# A helical minibinder against a DUF3310 domain-containing protein

The binder covered a largely helical face of the target, a DUF3310 domain-containing protein, where exposed aromatic rings lay beside a stretch rich in lysine and arginine.

Target sequence: MTQHNDIVNHPAHYTSCKSGIECIEIAELLPFCLGNCYKYLHRAGLKGDKLTDLKKSLWYARRAYLNDEKLPEKARVRILEVATHQDSQKRDILTQLAQKPIGAFYIYLKSYVSKYEHQ

Starting binder, 91 residues: NNSFSAANLDGSSAKKYLEQVIKVIKAMRQEGYSDEEILEFMKDHAEDNLEDVSPKHKKQRKLLEELLEAAKKSKSSKELIEKIEKMAEAQ

Computed backbone of the complex, before any changes:
């Protein structure tokens, strides 16, 4: 609990990427729902219950589609860079987020979360 | 280039953030989520965002702490919306 009193520079779940790009730097480039979606995808597996985080990200992906949110090009580039430093599963998910239209990404993520939950 | 996530909340940005939170709660109600599910979702949202904000951003942290307390004290999502509306008006 007290292990992460490193609020000075490096909260672990926001700086686990060798790219040097913090999660908040990408999330703040995004519209509300896409930003929250990205944050939970980044956090999944790093802190707390992974399935809960994946389900939250899925909820925000659906809302992003319904609200017609757009992924800005600067954010896309940064997400792809972060993805290259992740394990294969997170790399695939973040690459899909960056490259697919949000509706297609939502369908992909829904299938992934369903398989994860029932495996 | 204004962020709604947490990075830099001034009064105008804080009001816009709270309005987005209200929109999320209203969407959850429309889709049939129970008050318990909505209140728990919003408590988690506030706690998660508090972890994202540096201690030096006192206004942002205070806003998120108020949101967390509103979610904890509310007995319904309608009551929570009313509290958040008051918070937004105070910005």
């Amino acid at each position: 609990m007290t292990q992460h009193n490193d609020i000075v520079n490096h909260p672990a779940h926001y700086t686990s990427c060798k790219s040097g790009i913090e999660c908040i730097e990408i999330a703040e480039l995004l519209p509300f729902c896409l930003g929250n979606c990205y944050k939970y995808l980044h956090r999944a597996g790093l802190k707390g219950d992974k399935l809960t985080d994946l389900k939250k990200s899925l909820w925000y992906a659906r809302r992003a589609y319904l609200n017609d949110e757009k992924l800005p090009e600067k954010a896309r580039v940064r997400i792809l860079e972060v993805a290259t430093h992740q394990d294969s599963q997170k790399r695939d998910i973040l690459t899909q987020l960056a490259q697919k239209p949000i509706g297609a990404f939502y369908i992909y993520l829904k299938s992934y979360v369903s398989k994860y939950e029932h495996q | 280039n204004n962020s709604f996530s947490a990075a830099n909340l001034d009064g105008s940005s804080a009001k816009k953030y709270l309005e987005q939170v209200i929109k999320v709660i209203k969407a959850m109600r429309q889709e049939g989520y129970s008050d318990e599910e909505i209140l728990e979702f919003m408590k988690d949202h506030a706690e998660d965002n508090l972890e994202d904000v540096s201690p030096k951003h006192k206004k942002q942290r205070k806003l998120l702490e108020e949101l967390l307390e509103a979610a904890k004290k509310s007995k319904s999502s309608k009551e929570l919306i009313e509290k958040i509306e008051k918070m937004a008006e105070a910005q």

The binder's first helix lay across target Phe32 and Trp59, while its second presented acidic side chains to target Lys39, Arg43, Lys47 and Lys56. All structures and outcomes here came from computation, and none was checked by experiment. Each mutant was built from and compared with the parent sequence, meaning the best design up to that point.

## 1. His45→Asp, Asn49→Leu, Glu51→Lys

On the binder's second helix, His45 grazed target Phe32, Asn36, Tyr40 and Tyr60, Asn49 hydrogen-bonded to Lys39, and Glu51 formed salt bridges with Arg43 and Lys47. According to the prediction, this mutant bound far worse than the parent sequence. It could not be placed reliably on the target. Lysine facing basic residues and leucine replacing a hydrogen-bond partner were both plausible causes, though neither was isolated.

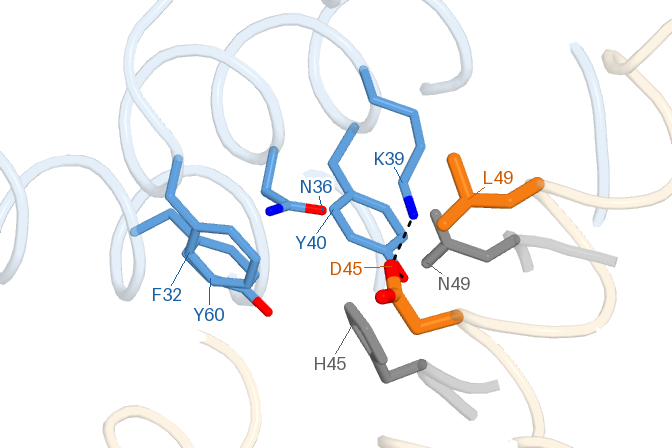
His45→Asp and Asn49→Leu near target Phe32, Asn36, Lys39, Tyr40 and Tyr60, with old side chains gray, new ones orange and target residues blue. Dashes in these pictures mark polar contacts in a single prediction; the description keeps to bonds found in a majority of the models.

## 2. Gln20→Met, Asp48→Trp, Asn49→Arg

Gln20, on the first helix, rested against target Phe32. Asp48 bonded to Tyr40, Arg43 and Lys56, and Asn49 to Lys39. Carrying these edits, the binder formed a far weaker predicted interaction, with no dependable binding arrangement. Tryptophan may have been too bulky, or arginine repelled by target Lys39.

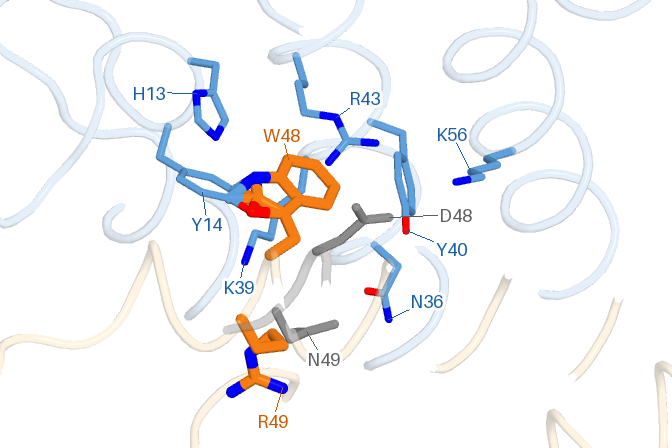
Asp48→Trp and Asn49→Arg near target Tyr14, Lys39, Tyr40, Arg43 and Lys56.

## 3. Gln20→Leu

This edit changed only the glutamine lying against target Phe32. As far as predicted binding went, it was detrimental. Leucine still met the ring, so the contacts did not explain the loss.

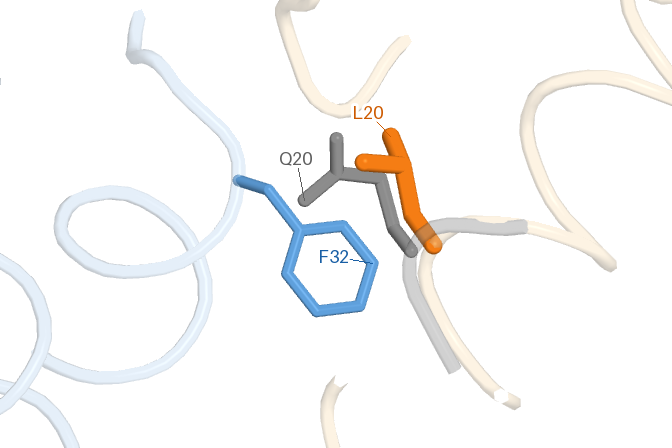
Gln20→Leu beside target Phe32.

## 4. Lys23→Ser

Lys23, on the first helix, had no lasting partner on the target. Carrying serine there, the binder was expected to bind about as well as the parent sequence. Serine also stayed clear, suggesting a peripheral position. Binder Ser3 gained a hydrogen bond to the target Phe32 backbone and Ser5 reached Glu28, without evident benefit. The edit was not kept.

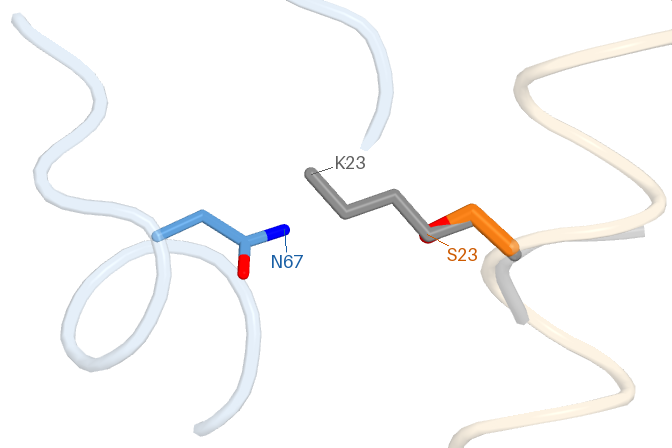
Lys23→Ser, shown with target Asn67.

## 5. Asp44→Tyr

Asp44, on the second helix, lay against target Lys56 and formed a salt bridge with it. Tyrosine made the binder far looser in the prediction, and the complex could no longer be modelled with confidence. Losing the charge, adding a large ring, or both probably disrupted this polar site.

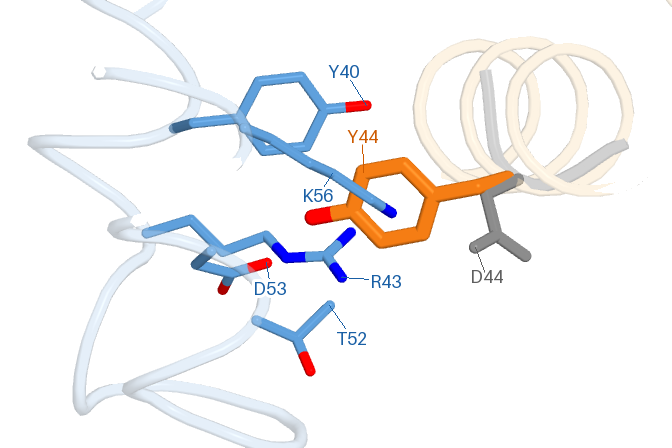
Asp44→Tyr overlaid on the parent's pose, near target Tyr40, Arg43, Asp53 and Lys56.

## 6. Gln20→Ile

The glutamine touching target Phe32 became a β-branched hydrophobic residue. According to the prediction, the mutant bound worse than the parent sequence. Isoleucine kept the contact, as leucine had. Together, these results suggested that an aromatic neighbour was not reason enough to replace a polar side chain with a branched, greasy one.

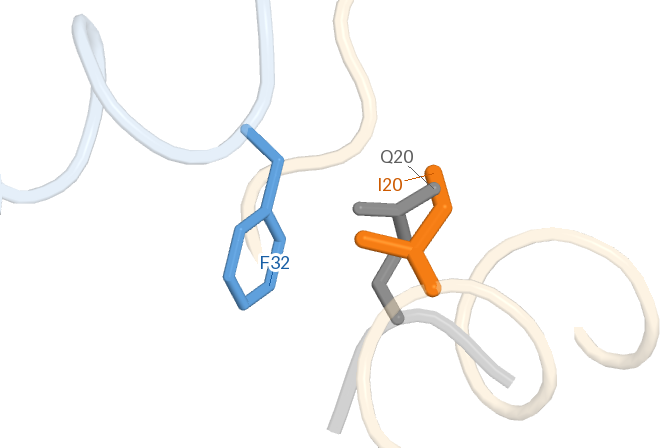
Gln20→Ile beside target Phe32.

## 7. Asn1→Gln, Gln20→Glu, Asp52→Met

Asn1, at the tip of the N-terminal loop, had no regular target contact, and Gln20 touched Phe32. Asp52, on the second helix, hydrogen-bonded to target Tyr14 and paired with Lys39. Carrying these edits, the binder formed a stronger predicted interaction, and this mutant became the parent sequence.

Gln1 remained free and Glu20 still met Phe32. Met52 gave up the polar bonds but nestled against target Tyr14, Cys23, Ile24, Ala27 and Lys39, while binder Glu51 gained a hydrogen bond to His13. A flexible nonpolar chain filling that mostly hydrophobic patch was an attractive explanation, but the edits were not tried separately.

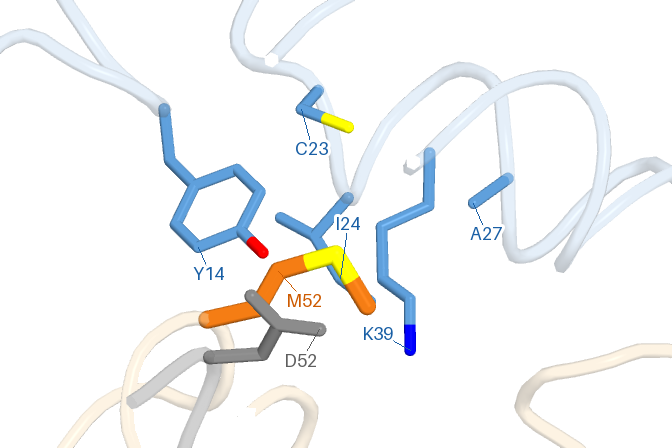
Asp52→Met among target Tyr14, Cys23, Ile24, Ala27 and Lys39.

## 8. Asn2→Val, Asn8→Lys, Asp44→Gln

In the N-terminal loop, Asn2 brushed target Leu30 and Pro31, and Asn8 had no consistent partner. Asp44 paired with target Lys56. For predicted binding, the combination was detrimental.

Val2 made a backbone hydrogen bond with target Phe32, Lys8 paired with Glu28, and Gln1 reached Pro31, Glu69 and Lys70. Gln44, however, held Lys56 by only a hydrogen bond. The lost charge may have outweighed the loop's gains, consistent with the result for tyrosine at 44.

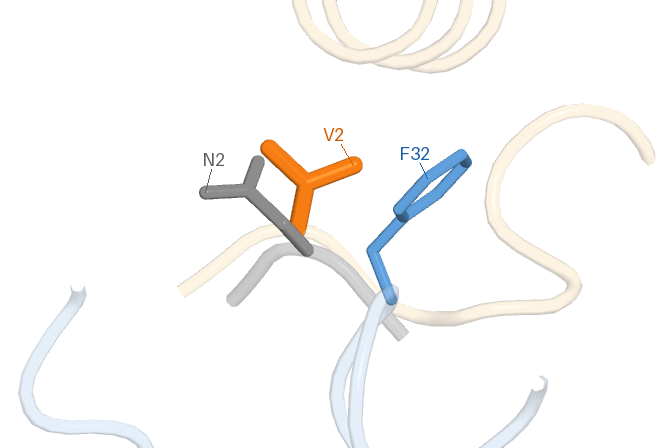
Asn2→Val beside target Phe32.

## 9. Phe4→Tyr

Phe4, in the N-terminal loop, sat against target Ile24, Ala27 and Gly35, with a backbone hydrogen bond to Leu30. Carrying tyrosine, the binder was predicted to bind much as before, and the parent sequence stayed. The new ring touched target Ala27, Phe32, Gly35 and Asn36 without the Leu30 bond, so the site seemed to accept either aromatic residue.

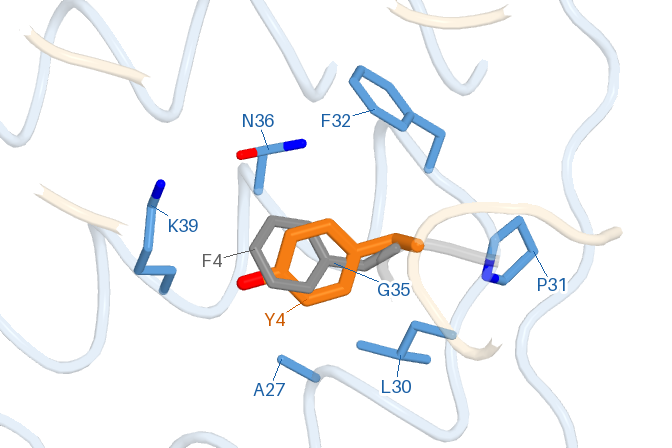
Phe4→Tyr near target Ala27, Leu30, Phe32, Gly35 and Asn36.

## 10. Tyr33→Phe

Tyr33, in the loop between the first two helices, hydrogen-bonded to target Trp59 in the starting design but only skimmed it in the parent sequence. Phenylalanine left the modelled binding neither tighter nor looser and was not kept. It made the same faint contact, implying that the hydroxyl contributed little.

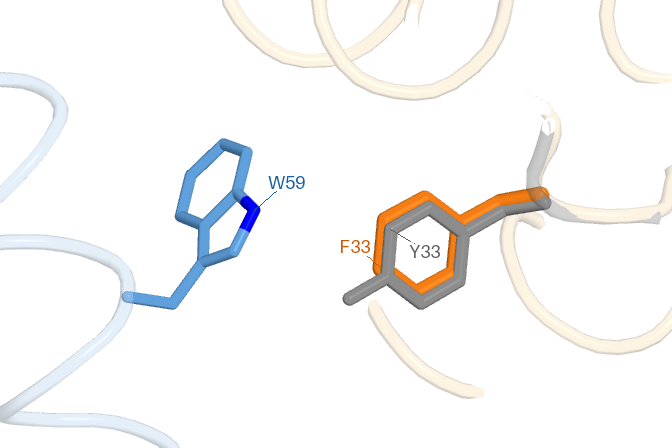
Tyr33→Phe beside target Trp59.

## 11. Ala27→Ser

Binder Ala27, on the first helix, lightly touched target Trp59 and Arg63. According to the prediction, the serine mutant bound worse than the parent sequence. Yet serine sat closer against both and hydrogen-bonded to Arg63, and binder Glu51 reached target Pro11. These contacts did not account for the loss; the cost of burying a hydroxyl, or serine's lower helix propensity, might have.

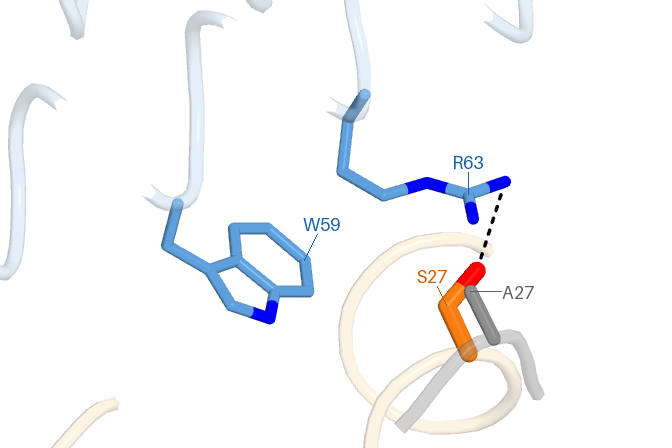
Ala27→Ser beside target Trp59 and Arg63.

## 12. Ser3→Lys, Glu20→Met, Glu31→Met

Ser3 skirted target Glu28 and Leu30 through Phe32, and Glu20 touched Phe32. Glu31, on the first helix, hydrogen-bonded to target Trp59 and formed salt bridges with Arg62 and Arg63. Carrying these edits, the binder formed a far weaker computed interaction, and no trustworthy complex emerged. Removing the arginines' acidic partner was one likely contributor.

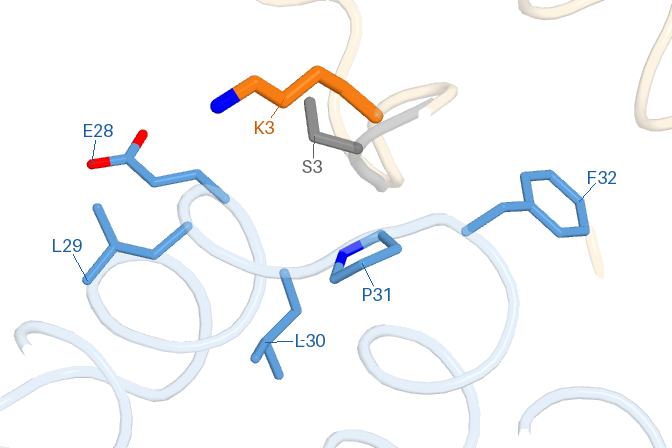
Ser3→Lys near target Glu28, Leu30, Pro31 and Phe32.

## 13. Val24→Asn, Glu31→Met, Met52→Glu

Val24, on the first helix, lay against target Phe32 and Trp59. Glu31 bonded to Trp59, Arg62 and Arg63, and Met52 occupied the patch around Tyr14 and Ile24. For predicted binding, these edits were strongly detrimental.

Asn24 kept Phe32 and hydrogen-bonded to Trp59, Met31 touched Trp59 and Arg62 without salt bridges, and Glu52 retained only Ile24. Added contacts from binder Tyr33 and Asp44 did not compensate. Polar groups in nonpolar sites and the lost charge pairs could each have contributed.

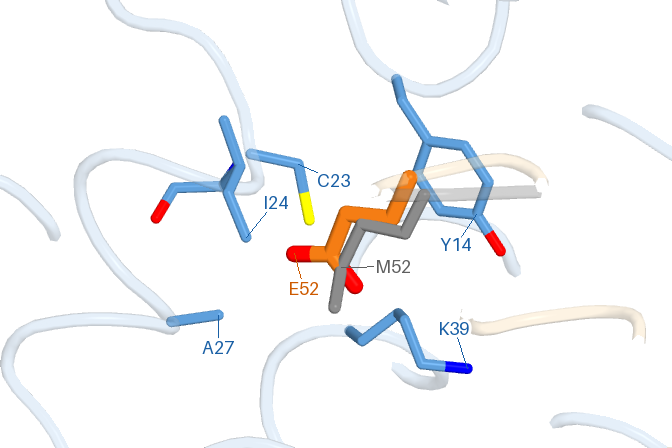
Met52→Glu near target Tyr14, Cys23, Ile24, Ala27 and Lys39.

## 14. His45→Asn

His45 made only glancing contact with target Phe32, Asn36, Lys39, Tyr40 and Tyr60. Carrying asparagine, the design was predicted to be a stronger binder, and it became the parent sequence.

Asn45 hydrogen-bonded to target Tyr60. Elsewhere, binder Glu51 reached Pro11, while Glu20 came near the like-charged Glu69. A compact, neutral amide apparently fitted better than the histidine ring. The aspartate in mutant 1 was similar in size, but it was charged and came with other edits.

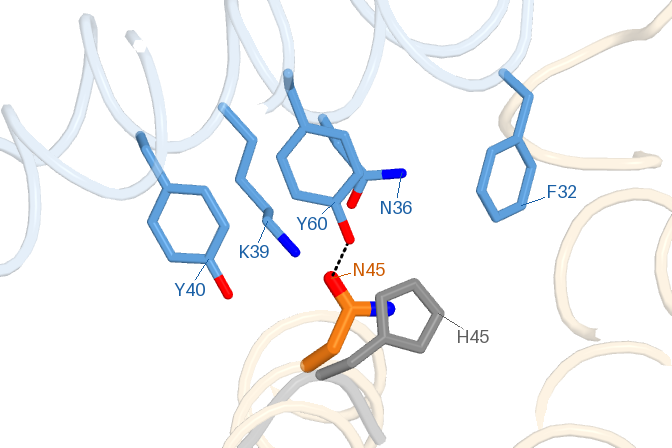
His45→Asn near target Asn36, Lys39, Tyr40 and Tyr60.

## 15. Asp48→Ser

Asp48, on the second helix, hydrogen-bonded to target Tyr40 and formed salt bridges with Arg43 and Lys56. Serine made the binder tighter in the prediction and was carried forward.

Ser48 lay against target Tyr14 and Lys39 and hydrogen-bonded to the lysine. Binder Asp44 took over the bonds to Tyr40 and Arg43, and Phe41 gained contact with Lys56. Binder Glu20 no longer crowded target Glu69, although binder Ala27 lost Arg63. One aspartate seemed sufficient for this basic cluster, and the smaller residue may have let the helix settle more comfortably.

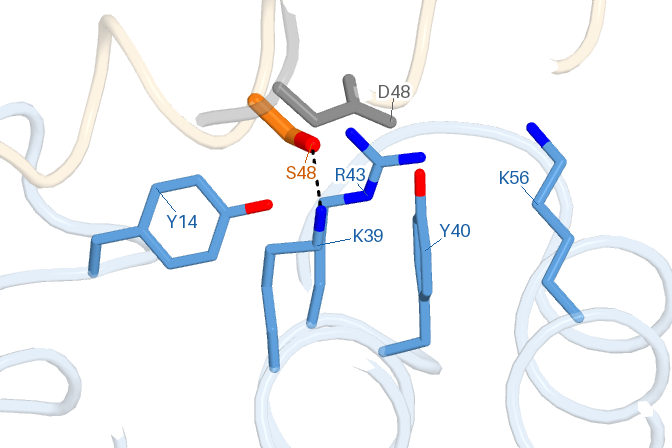
Asp48→Ser among target Tyr14, Lys39, Tyr40, Arg43 and Lys56.

## 16. Ser5→Leu

Ser5, in the N-terminal loop, rested against target Glu28. According to the prediction, the leucine mutant bound about as well as the parent sequence, which was retained. Leu5 merely brushed target Ile24, and binder Phe4 lost contact with Phe32. The larger side chain apparently found little to bury.

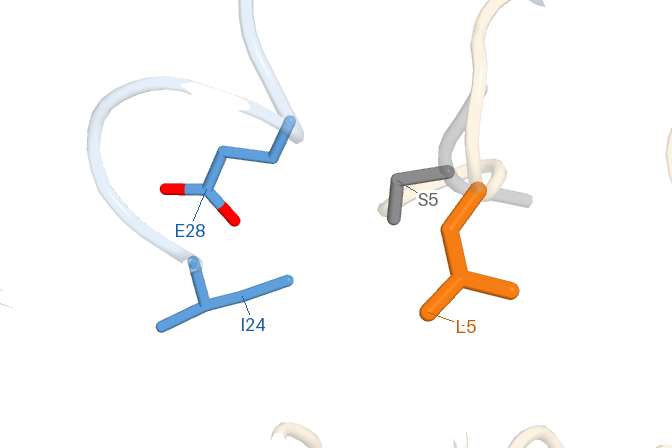
Ser5→Leu near target Ile24 and Glu28.

## 17. Phe4→Asn, Glu20→Lys, Phe41→Leu

Phe4 covered target Ala27, Phe32, Gly35 and Asn36, and Glu20 touched Phe32. Phe41, on the second helix, spanned target Lys56, Trp59 and Tyr60. Carrying these edits, the binder formed a far weaker predicted interaction.

Asn4 hydrogen-bonded to the target backbone at Pro31 and Phe32 but covered less surface. Lys20 still met Phe32, and Leu41 kept only Lys56. Binder Asn2 and Asn45 lost backbone hydrogen bonds, while Tyr33 closed on Trp59. Reduced aromatic packing was a plausible cause, though the charge reversal could also have mattered.

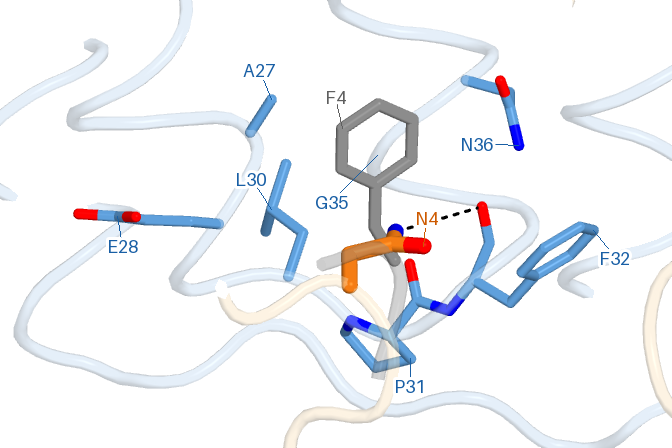
Phe4→Asn near target Ala27, Pro31, Phe32, Gly35 and Asn36.

## 18. Ser3→Gln, Tyr33→Ile, Glu51→Ile

Ser3 lay loosely along target Glu28 and Leu30 through Phe32, and Tyr33 grazed Trp59. Glu51 touched Pro11 and Tyr14, hydrogen-bonded to His13 and paired with Lys47. For predicted binding, the combination was strongly detrimental.

Gln3 met target Phe32 and Ile33 still grazed Trp59. Ile51 kept the packing but neither polar bond. Binder Phe4 also lost Phe32 and Asn36, and Phe41 lost Trp59. Losing the glutamate's bonds may have mattered, as in mutant 1, but so may the disturbed aromatic contacts.

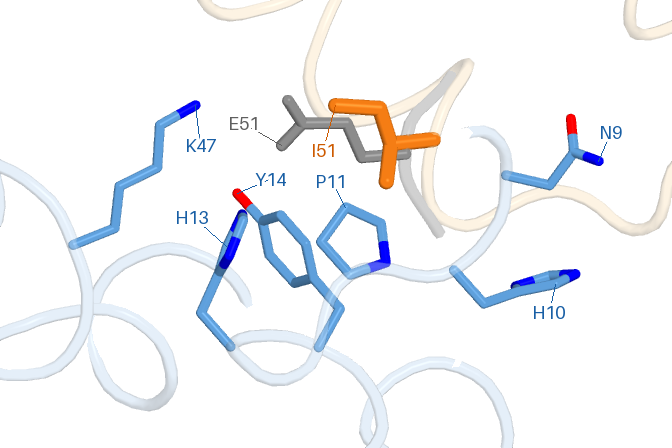
Glu51→Ile near target Pro11, His13, Tyr14 and Lys47.

## 19. Phe4→Tyr

In this parent sequence, Phe4 touched target Ala27, Phe32, Gly35 and Asn36 and made a backbone hydrogen bond with Leu30. Carrying tyrosine, the binder was again expected to bind about equally well, and the edit was not kept. Tyr4 preserved all those contacts, although binder Asn45 lost its backbone bond to target Lys39. The hydroxyl seemed to add nothing.

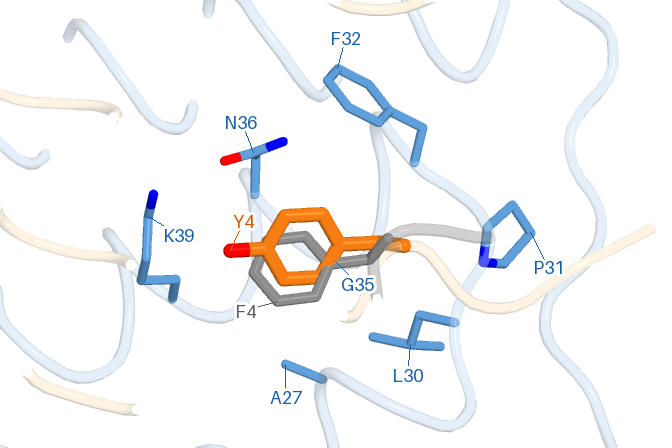
Phe4→Tyr near target Ala27, Leu30, Phe32, Gly35, Asn36 and Lys39.

## The resulting design

The best design overall was mutant 15, carrying Asn1→Gln, Gln20→Glu, His45→Asn, Asp48→Ser and Asp52→Met. It was predicted to bind far better than the starting binder, through a confidently modelled interface.

Final binder: QNSFSAANLDGSSAKKYLEEVIKVIKAMRQEGYSDEEILEFMKDNAESNLEMVSPKHKKQRKLLEELLEAAKKSKSSKELIEKIEKMAEAQ

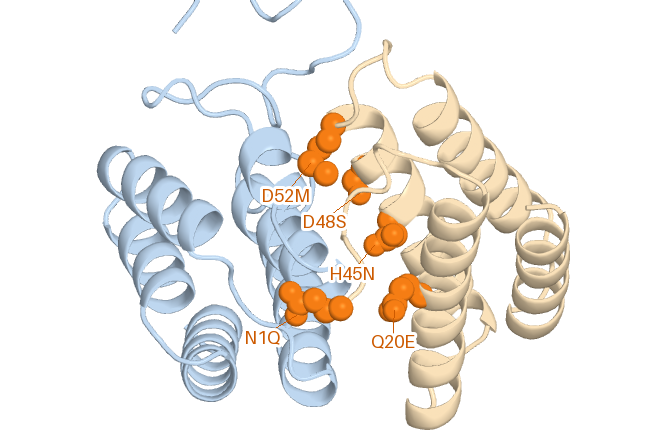
The final complex, with the target pale blue, the binder pale orange and side chains that differ from the start shown as orange spheres.

## What this target wanted

The predictions favored nonpolar cover for target Phe32, Trp59 and Tyr60, supplied by binder Tyr17, Val21, Val24, Ala27, Met28 and Phe41, with either phenylalanine or tyrosine at binder position 4. Methionine at 52 appeared to suit the patch around target Tyr14, Cys23 and Ile24, although it was never changed alone.

They also favored well-placed acids: binder Glu31 facing target Arg62 and Arg63, Asp44 facing Arg43 and Lys56, and Glu51 facing His13 and Lys47. Every mutant that removed one of these fared worse, though only position 44 was edited by itself. Between them, small neutral polar residues were preferred, with single edits supporting Asn45 beside target Tyr60 and Ser48 beside Lys39. Binder Asn49 also bonded to that lysine.

The clearest things to avoid were tyrosine at binder position 44, leucine or isoleucine at 20, and serine at 27. Mutants with bulk at 48 or positive charge at 49 or 51 were also disfavored, though only in combination with other edits. The changes tried at 5 and 23, and phenylalanine at 33, made little predicted difference.